Side-chain changes at the interface between a minibinder and a bacterial nucleotidyltransferase domain

The surface covered by the binder consisted of a helix near the target's amino terminus and neighbouring loops, which presented aromatic rings, a proline and exposed backbone, with charged residues nearby. The target was a bacterial polymerase beta nucleotidyltransferase domain-containing protein, and the binder a 65-residue minibinder of two helices. All structures and all shifts in binding were computed, not measured.

Target sequence: MVTEIYINRIKEILQKHLTNNEKVFIFGSSVDGEKFGDVDLAVVSEQSVDERIMRQIREDLEESTLPYKFDLVDINQTNDPFRTRVLNGPKLWII

Starting binder sequence: SRREIRRLERLIRDLQRQHLEAADALDAARGSGGAEERRLRARIKSLGRAFRRAMRQLERRRAEQ

Structure prediction before any mutation:
Amino acid sequence: MVTEIYINRIKEILQKHLTNNEKVFIFGSSVDGEKFGDVDLAVVSEQSVDERIMRQIREDLEESTLPYKFDLVDINQTNDPFRTRVLNGPKLWII
Amino acid sequence: SRREIRRLERLIRDLQRQHLEAADALDAARGSGGAEERRLRARIKSLGRAFRRAMRQLERRRAEQ
Repeated sequence: MVTEIYINRIKEILQKHLTNNEKVFIFGSSVDGEKFGDVDLAVVSEQSVDERIMRQIREDLEESTLPYKFDLVDINQTNDPFRTRVLNGPKLWII
Repeated sequence: SRREIRRLERLIRDLQRQHLEAADALDAARGSGGAEERRLRARIKSLGRAFRRAMRQLERRRAEQ
């Protein structure tokens, strides 16, 4: 589980690079409680996010010193089985 | 026990606060080089290990309940 204190830091990192038009959720095993170590983030918008922006976010997450391994995806660039599974599974919207 | 779970929850919140304070200090010290940056990086690694250990203990205690 990602705690509220660390969620606020993740939001700050994301908001430095994203516009007001994107939404972001945490998905996968980190949503349901006590599983620890990986944080999977999905960005949702009408258009794909510029890959340079995605790289900058990944770098900032790595530099953040937060004690998680982050995986960041753009929903628009995922295949249909993955997208369906993630959108229908447990999610925590943070933006 | 519930007492041990609450103790671990308090410890985790305290470790997180200490970590974020050290991270902010590191941001201010980046680029200066030298001992302060190295000390802060070492402290952050130690806090990260303590946080991971406390989180695993909490998971185990909650599963026992």

On the binder's first helix, Gln16 hydrogen-bonded to target Thr3, His19 and Leu20 lay against target Tyr6, and Asp24 paired with target Arg9. On the second, Ile44 met target Thr65, while Phe51, Arg52 and Met55 gathered around target Phe36. Each step was compared with the parent sequence, meaning the best design up to that point.

Step 1 made the changes F51W/E59R. Binder Phe51 had rested against target Tyr6, Phe36 and Pro67, whereas Glu59 had no steady partner. With these changes, the binder was predicted to bind less tightly, and the parent sequence was kept. The variant could not be placed reliably. The larger indole may have fitted poorly among the target's rings, although the charge reversal could also have contributed.

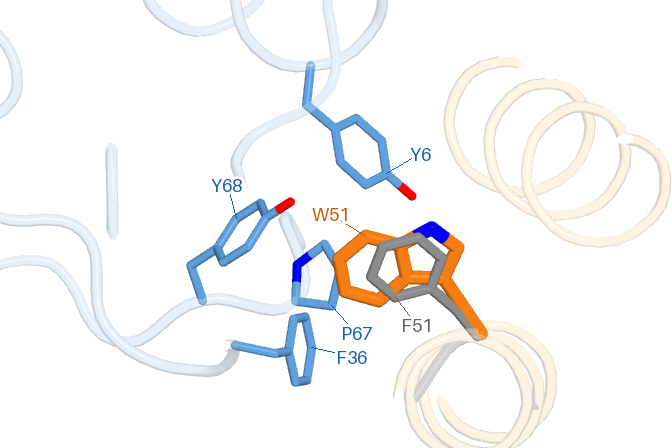
F51W overlaid on the parent pose near target Tyr6, Phe36 and Pro67, with the old side chain gray, the new one orange and target residues blue. Dashes in these pictures mark polar contacts in a single prediction; the discussion ignores those that don't recur across predictions.

Step 2 combined R13E/H19N/K45R. Binder His19 had hydrogen-bonded to target Tyr6 and Thr65 and leaned on Leu66; binder Arg13 only grazed target Ile5, and Lys45 had no lasting contact. Predicted binding improved greatly, and all three changes were carried forward. Asn19 kept the hydrogen bonds to target Tyr6 and the Thr65 backbone. Elsewhere, binder Ala23 gained target Thr65, Arg52 gained target Gly37, Gln16 lost target Ile5, and Phe51 exchanged target Tyr6 and Phe36 for Tyr68. The smaller amide may have let the helices settle differently, but its effect was not isolated.

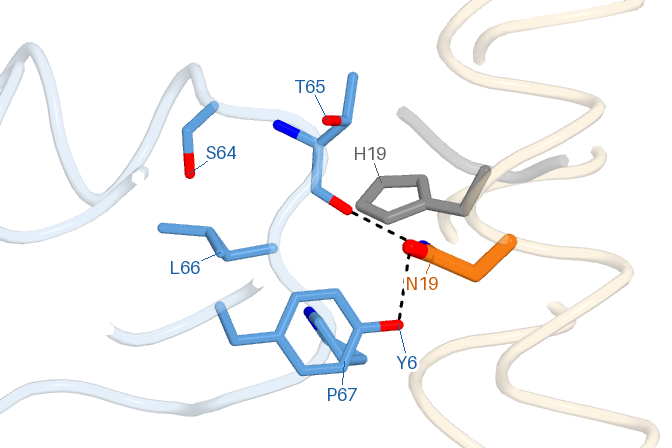
H19N beside target Tyr6, Thr65, Leu66 and Pro67.

Step 3 tested L20F/E59D. Binder Leu20 had lain against target Ile5 and Tyr6, and Glu59 now met target Glu34 and Phe36. Were the binder to take on this pair, the expected result would be a large loss of binding, so it was set aside. No dependable complex emerged. A rigid ring might have crowded the target helix, or the shorter acid might have fallen short of the loop.

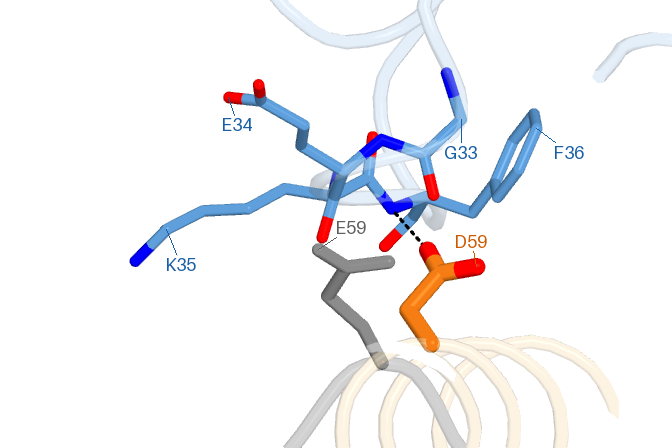
E59D beside target Glu34, Lys35 and Phe36.

In step 4, I44S/R52Y/E59R altered the second helix. Binder Ile44 had covered target Thr65, Arg52 had touched target Gly37 and Lys69 while hydrogen-bonding to the Pro67 backbone, and Glu59 had adjoined target Glu34 and Phe36. As a result of these changes, much predicted affinity was lost, and the binder's position became uncertain. Serine offers little nonpolar surface and tyrosine cannot reproduce arginine's bonding geometry, so either could have been costly.

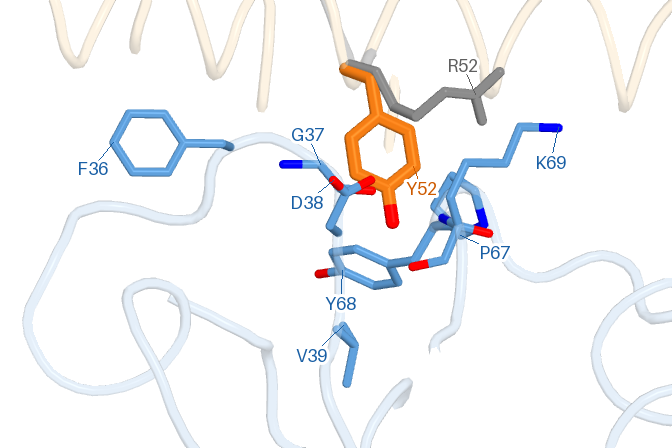
R52Y overlaid on the parent pose near target Gly37, Pro67 and Lys69.

Step 5 paired F51I/E59Q. Binder Phe51 had sat against target Pro67 and Tyr68, and Glu59 against target Glu34 and Phe36. Introducing the pair sharply lowered computed affinity and left no trustworthy arrangement. Flat aromatic faces associate well with proline rings, an interaction that branched isoleucine probably could not supply.

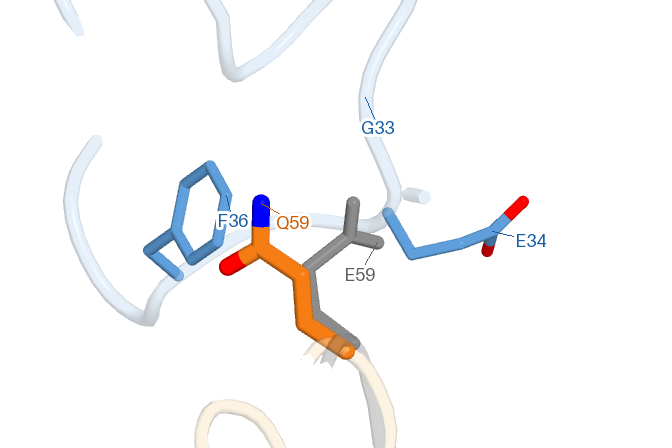
E59Q overlaid on the parent pose near target Gly33, Glu34 and Phe36.

Step 6 brought in L20A/M55Q. Binder Leu20 had contacted target Ile5 and Tyr6, and Met55 target Lys35 and Phe36. With both replaced, the binder was predicted to bind far less tightly, and its contacts could not be assigned. Shortening one side chain and making the other polar plausibly weakened separate hydrophobic patches.

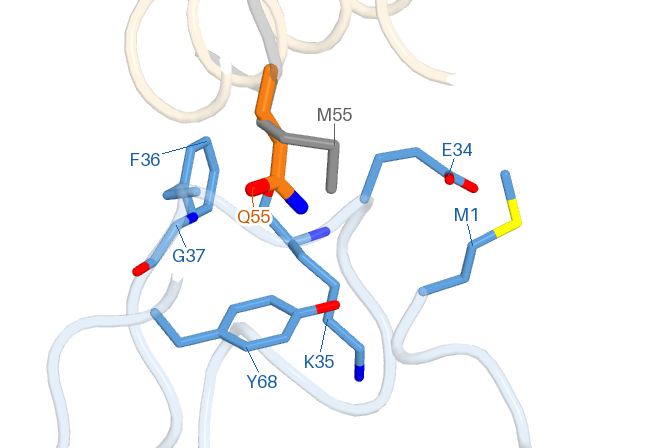
M55Q overlaid on the parent pose near target Lys35, Phe36 and Gly37.

Step 7 examined R52T/E59Y/R62N. Binder Arg52 had bonded to the backbone of target Pro67, Glu59 had touched target Glu34 and Phe36, and Arg62 had formed a salt bridge with target Glu34. Modelled binding suffered heavily. Thr52 reached only target Phe36, Tyr59 kept its predecessor's neighbours, and Asn62 had no stable partner. Binder Asn19 also lost its hydrogen bond to target Tyr6. The missing polar interactions may have outweighed new contacts, such as those of binder Phe51 with target Thr3 and Tyr6.

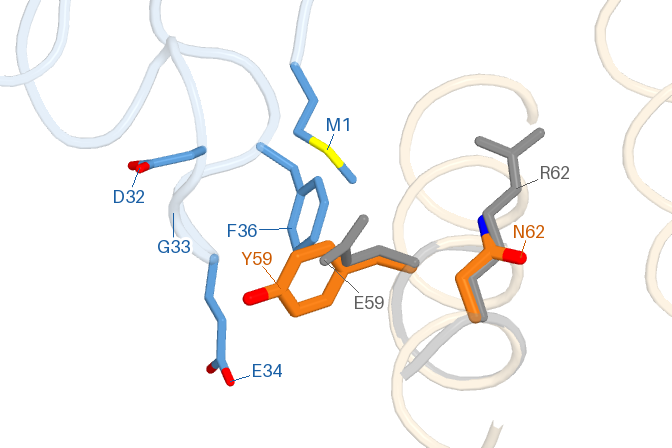
E59Y/R62N near target Glu34 and Phe36, with the parent overlaid on the new pose.

Step 8 made the changes I44W/R62V, where binder Ile44 had met target Thr65 and Arg62 had paired with target Glu34. Were they adopted, a large loss of binding would be expected. The variant had no well-defined placement. Tryptophan may have been too bulky beside the target loop, and valine could not have maintained the salt bridge.

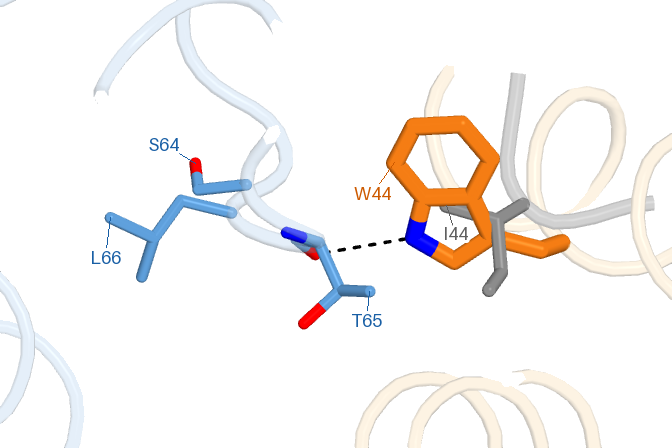
I44W beside target Ser64, Thr65 and Leu66.

Step 9 tested A28R/E59G. Binder Ala28 had made no regular contact, while Glu59 had lain against target Glu34 and Phe36. As a result of the pair, predicted affinity was gained, and the variant became the parent sequence. Arg28 stayed clear of the target, and Gly59 merely brushed target Lys35. Removing an acid beside target Glu34 may have eased repulsion. Earlier variants lacking that acid had fared badly, however, although each also altered other interface positions.

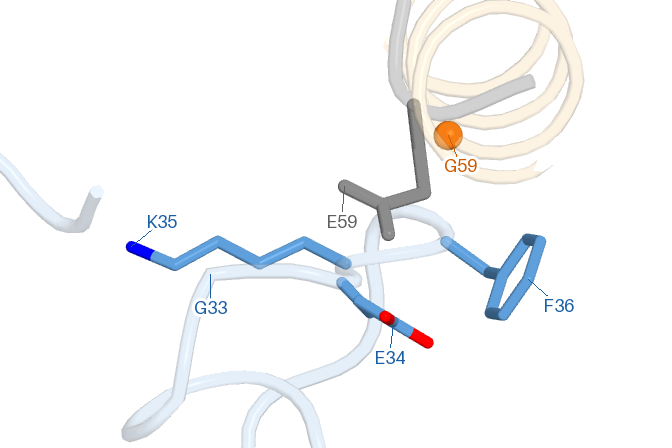
E59G beside target Glu34, Lys35 and Phe36.

Step 10 combined L26Y/R62L. In the new parent sequence, binder Leu26 had only skimmed target Thr65, and Arg62 target Gly33. Introducing these changes raised computed affinity, and both were retained. Tyr26 rested on target Thr65 and Leu62 on target Phe36, while binder Arg41 gained hydrogen bonds to the backbone of target Glu62 and Ser64. Turning marginal contacts into fuller ones probably helped, though the credit could not be divided.

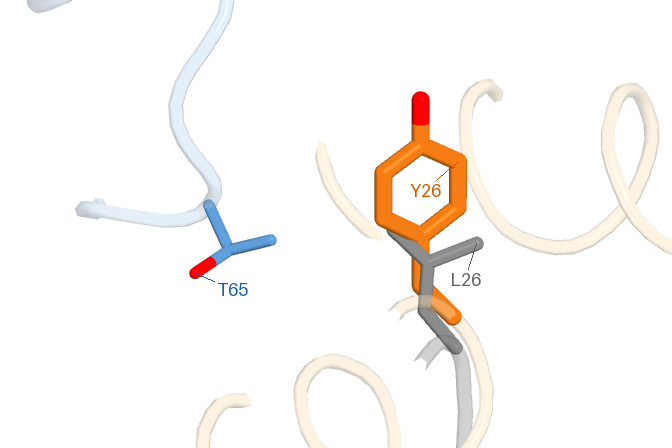
L26Y beside target Thr65.

Step 11 brought in D14S/R45K/G48A. Binder Asp14 had no steady partner, Arg45 had by now formed a salt bridge with target Glu63, and Gly48 scarcely reached target Pro67. With these changes, the binder was predicted to bind about as tightly, and the parent sequence stood. Ala48 settled against target Pro67, Lys45 lost the salt bridge, and Ser14 remained unengaged. The gain and loss may have cancelled, or neither mattered much.

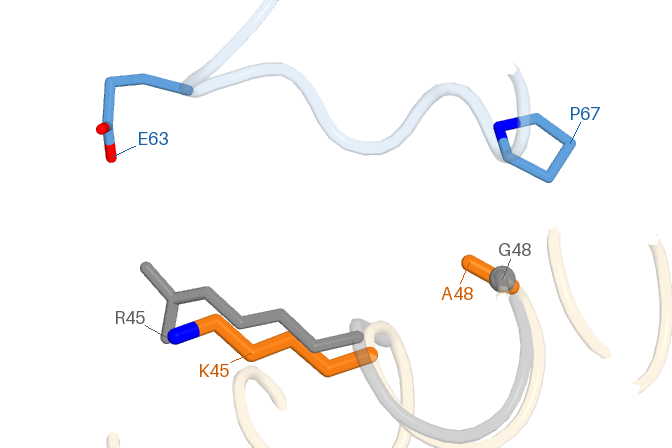
G48A/R45K beside target Pro67 and Glu63.

Step 12 paired R52A/R60F. Binder Arg52 had extended along target Gly37, Tyr68 and Lys69 and bonded to the Pro67 backbone, whereas Arg60 had no persistent contact. Predicted binding suffered severely, and no reliable complex was obtained. Truncating Arg52 was the likelier cause, suggesting that its reach and hydrogen bond outweighed any repulsion from target Lys69.

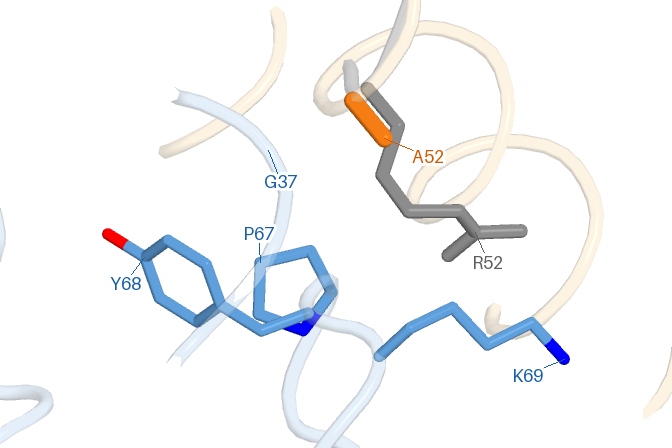
R52A overlaid on the parent pose near target Gly37, Pro67, Tyr68 and Lys69.

Step 13 examined F51R/R56Y. Binder Phe51 had covered target Pro67 and Tyr68, and Arg56 had lightly touched target Phe36 and Gly37. Were the binder to carry both changes, the computed result would be much weaker binding. Its position was unresolved, but a charge in place of the phenyl ring would probably have been costly to bury.

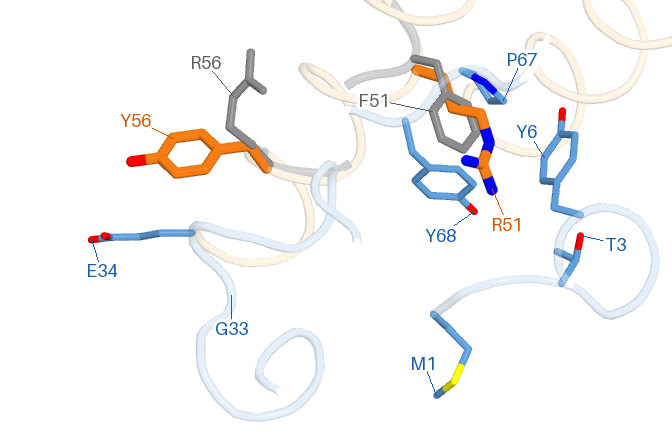
F51R/R56Y overlaid on the parent pose near target Tyr6, Glu34, Pro67 and Tyr68.

In step 14, the changes were N19W/F51L. Binder Asn19 had hydrogen-bonded to target Tyr6 and the Thr65 backbone and, like Phe51, had touched target Pro67. As a result of the pair, a great deal of modelled affinity was lost, with no credible structure to inspect. Tryptophan was unlikely to reproduce the compact amide's bonds, and leucine lacked an aromatic face.

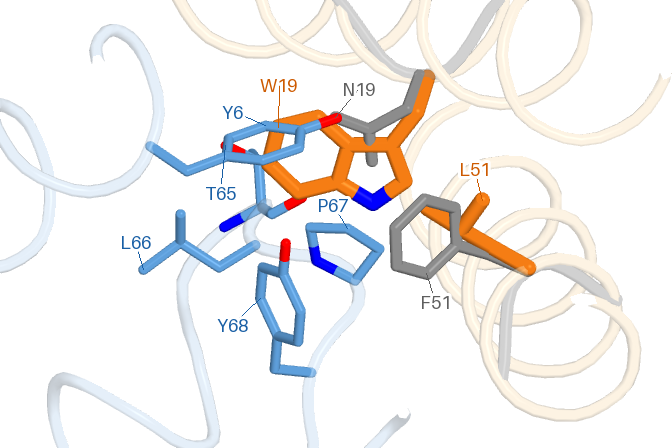
N19W/F51L overlaid on the parent pose near target Tyr6, Thr65, Pro67 and Tyr68.

Step 15 tested L20K/G48Y. Binder Leu20 had leaned on target Ile5 and Tyr6, and Gly48 had just reached target Pro67. Introducing the pair greatly lowered predicted affinity and left the docking uncertain. Position 48 had accommodated alanine but may have lacked room for tyrosine, while lysine would have brought charge to a nonpolar patch.

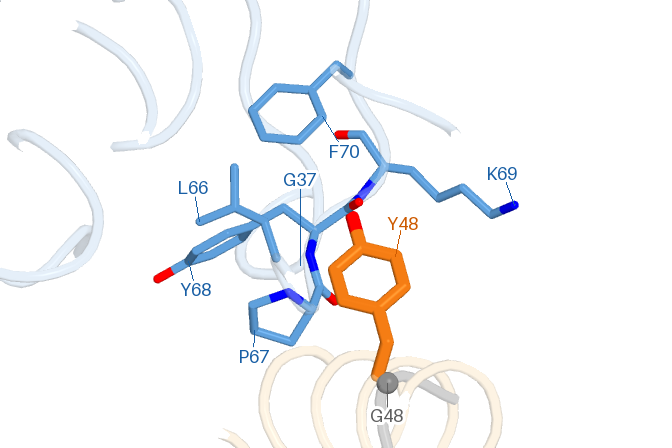
G48Y overlaid on the parent pose near target Leu66, Pro67 and Tyr68.

Step 16 combined D27N/R41E. Binder Asp27 had no lasting partner, while Arg41 had lain along target Glu63 and bonded to the backbone of Glu62 and Ser64. With these changes, the binder was predicted to bind far less tightly. Neither new residue engaged the target steadily. The charge reversal was the more plausible cause, since glutamate cannot donate hydrogen bonds to backbone carbonyls and would be repelled by this acidic stretch.

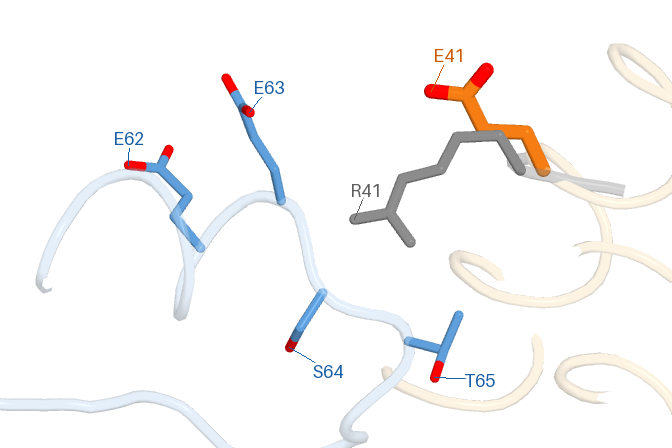
R41E beside target Glu62, Glu63 and Ser64.

Step 17 made the changes Y26Q/F51L. Binder Tyr26 had covered target Thr65, and Phe51 target Pro67 and Tyr68. Computed binding suffered greatly, and the binder could not be positioned with any certainty. Either ring may have been missed, although every variant that replaced Phe51 had ranked below its parent sequence.

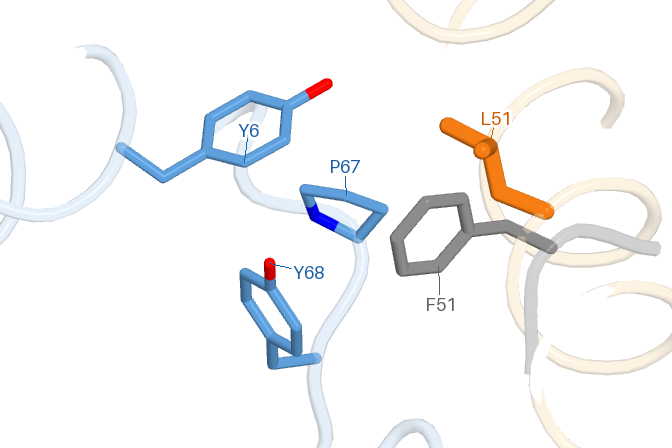
F51L beside target Tyr6, Pro67 and Tyr68.

Step 18 paired N19H/R41E. Binder Asn19 had bonded to target Tyr6 and Thr65, and Arg41 to the backbone of target Glu62 and Ser64. Were both replaced in this way, a large loss of binding would be predicted. No clear binding mode emerged. Because R41E had already accompanied a large loss, the cost of restoring histidine could not be judged.

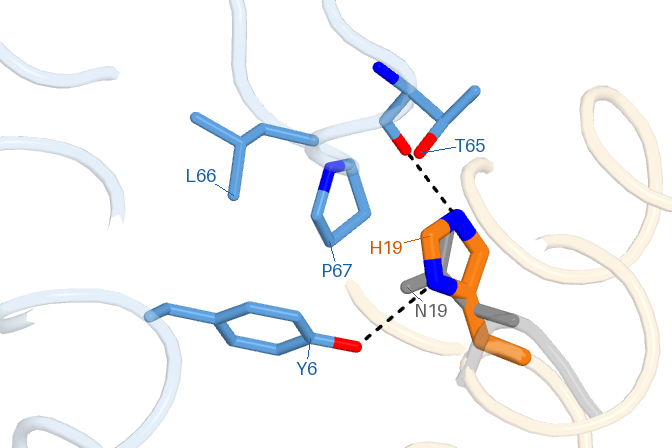
N19H beside target Tyr6, Thr65, Leu66 and Pro67.

Step 19 examined N19H/G59F/L62R. Binder Asn19 had linked target Tyr6 and the Thr65 backbone, while Gly59 had grazed target Phe36 and Leu62 had rested on it. As a result of these changes, predicted affinity fell steeply, and the new contacts were indeterminate. Histidine may have fitted less well than asparagine, but added bulk and charge near target Phe36 were also possible causes.

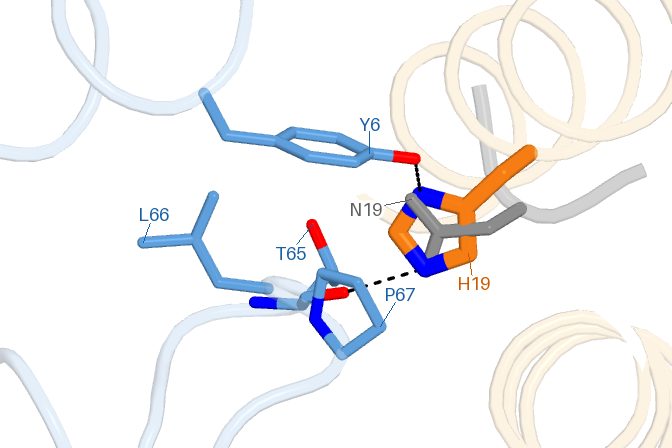
N19H with target Tyr6 and the loop from Thr65 to Pro67.

The best design overall was that of step 10, carrying R13E/H19N/L26Y/A28R/K45R/E59G/R62L. It was predicted to bind far better than the start, and its interface was modelled with confidence.

Final binder sequence: SRREIRRLERLIEDLQRQNLEAADAYDRARGSGGAEERRLRARIRSLGRAFRRAMRQLGRRLAEQ

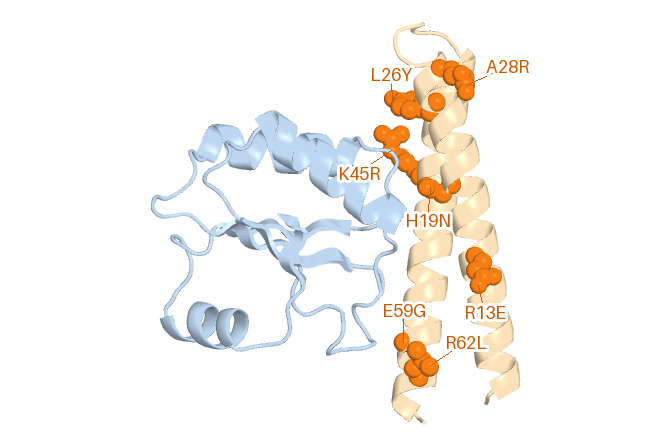
The final complex, with the target pale blue, the binder pale orange and side chains that differ from the start as orange spheres.

Because changes always came in groups, preferences at single positions remained inferences. The predictions favored a binder that held the target's Glu62 to Lys69 segment through both backbone hydrogen bonds and close packing. This meant a compact amide at binder position 19, bridging target Tyr6 and the Thr65 backbone, phenylalanine at 51 against target Pro67 and Tyr68, and arginines at 41 and 52 to reach the target backbone. Around these, they favored binder Ala23, Tyr26 and Ile44 over target Thr65, Leu20 against target Ile5 and Tyr6, and nonpolar Met55 and Leu62 against target Phe36, with glycine at binder position 59.

The predictions disfavored replacing binder Phe51 or Arg52, placing an acid at 41, putting large rings at 19, 20, 44 or 48, and making the hydrophobic positions 20, 44 and 55 small or polar. The salt bridge from binder Arg45 to target Glu63 appeared more dispensable, at least when alanine occupied binder position 48.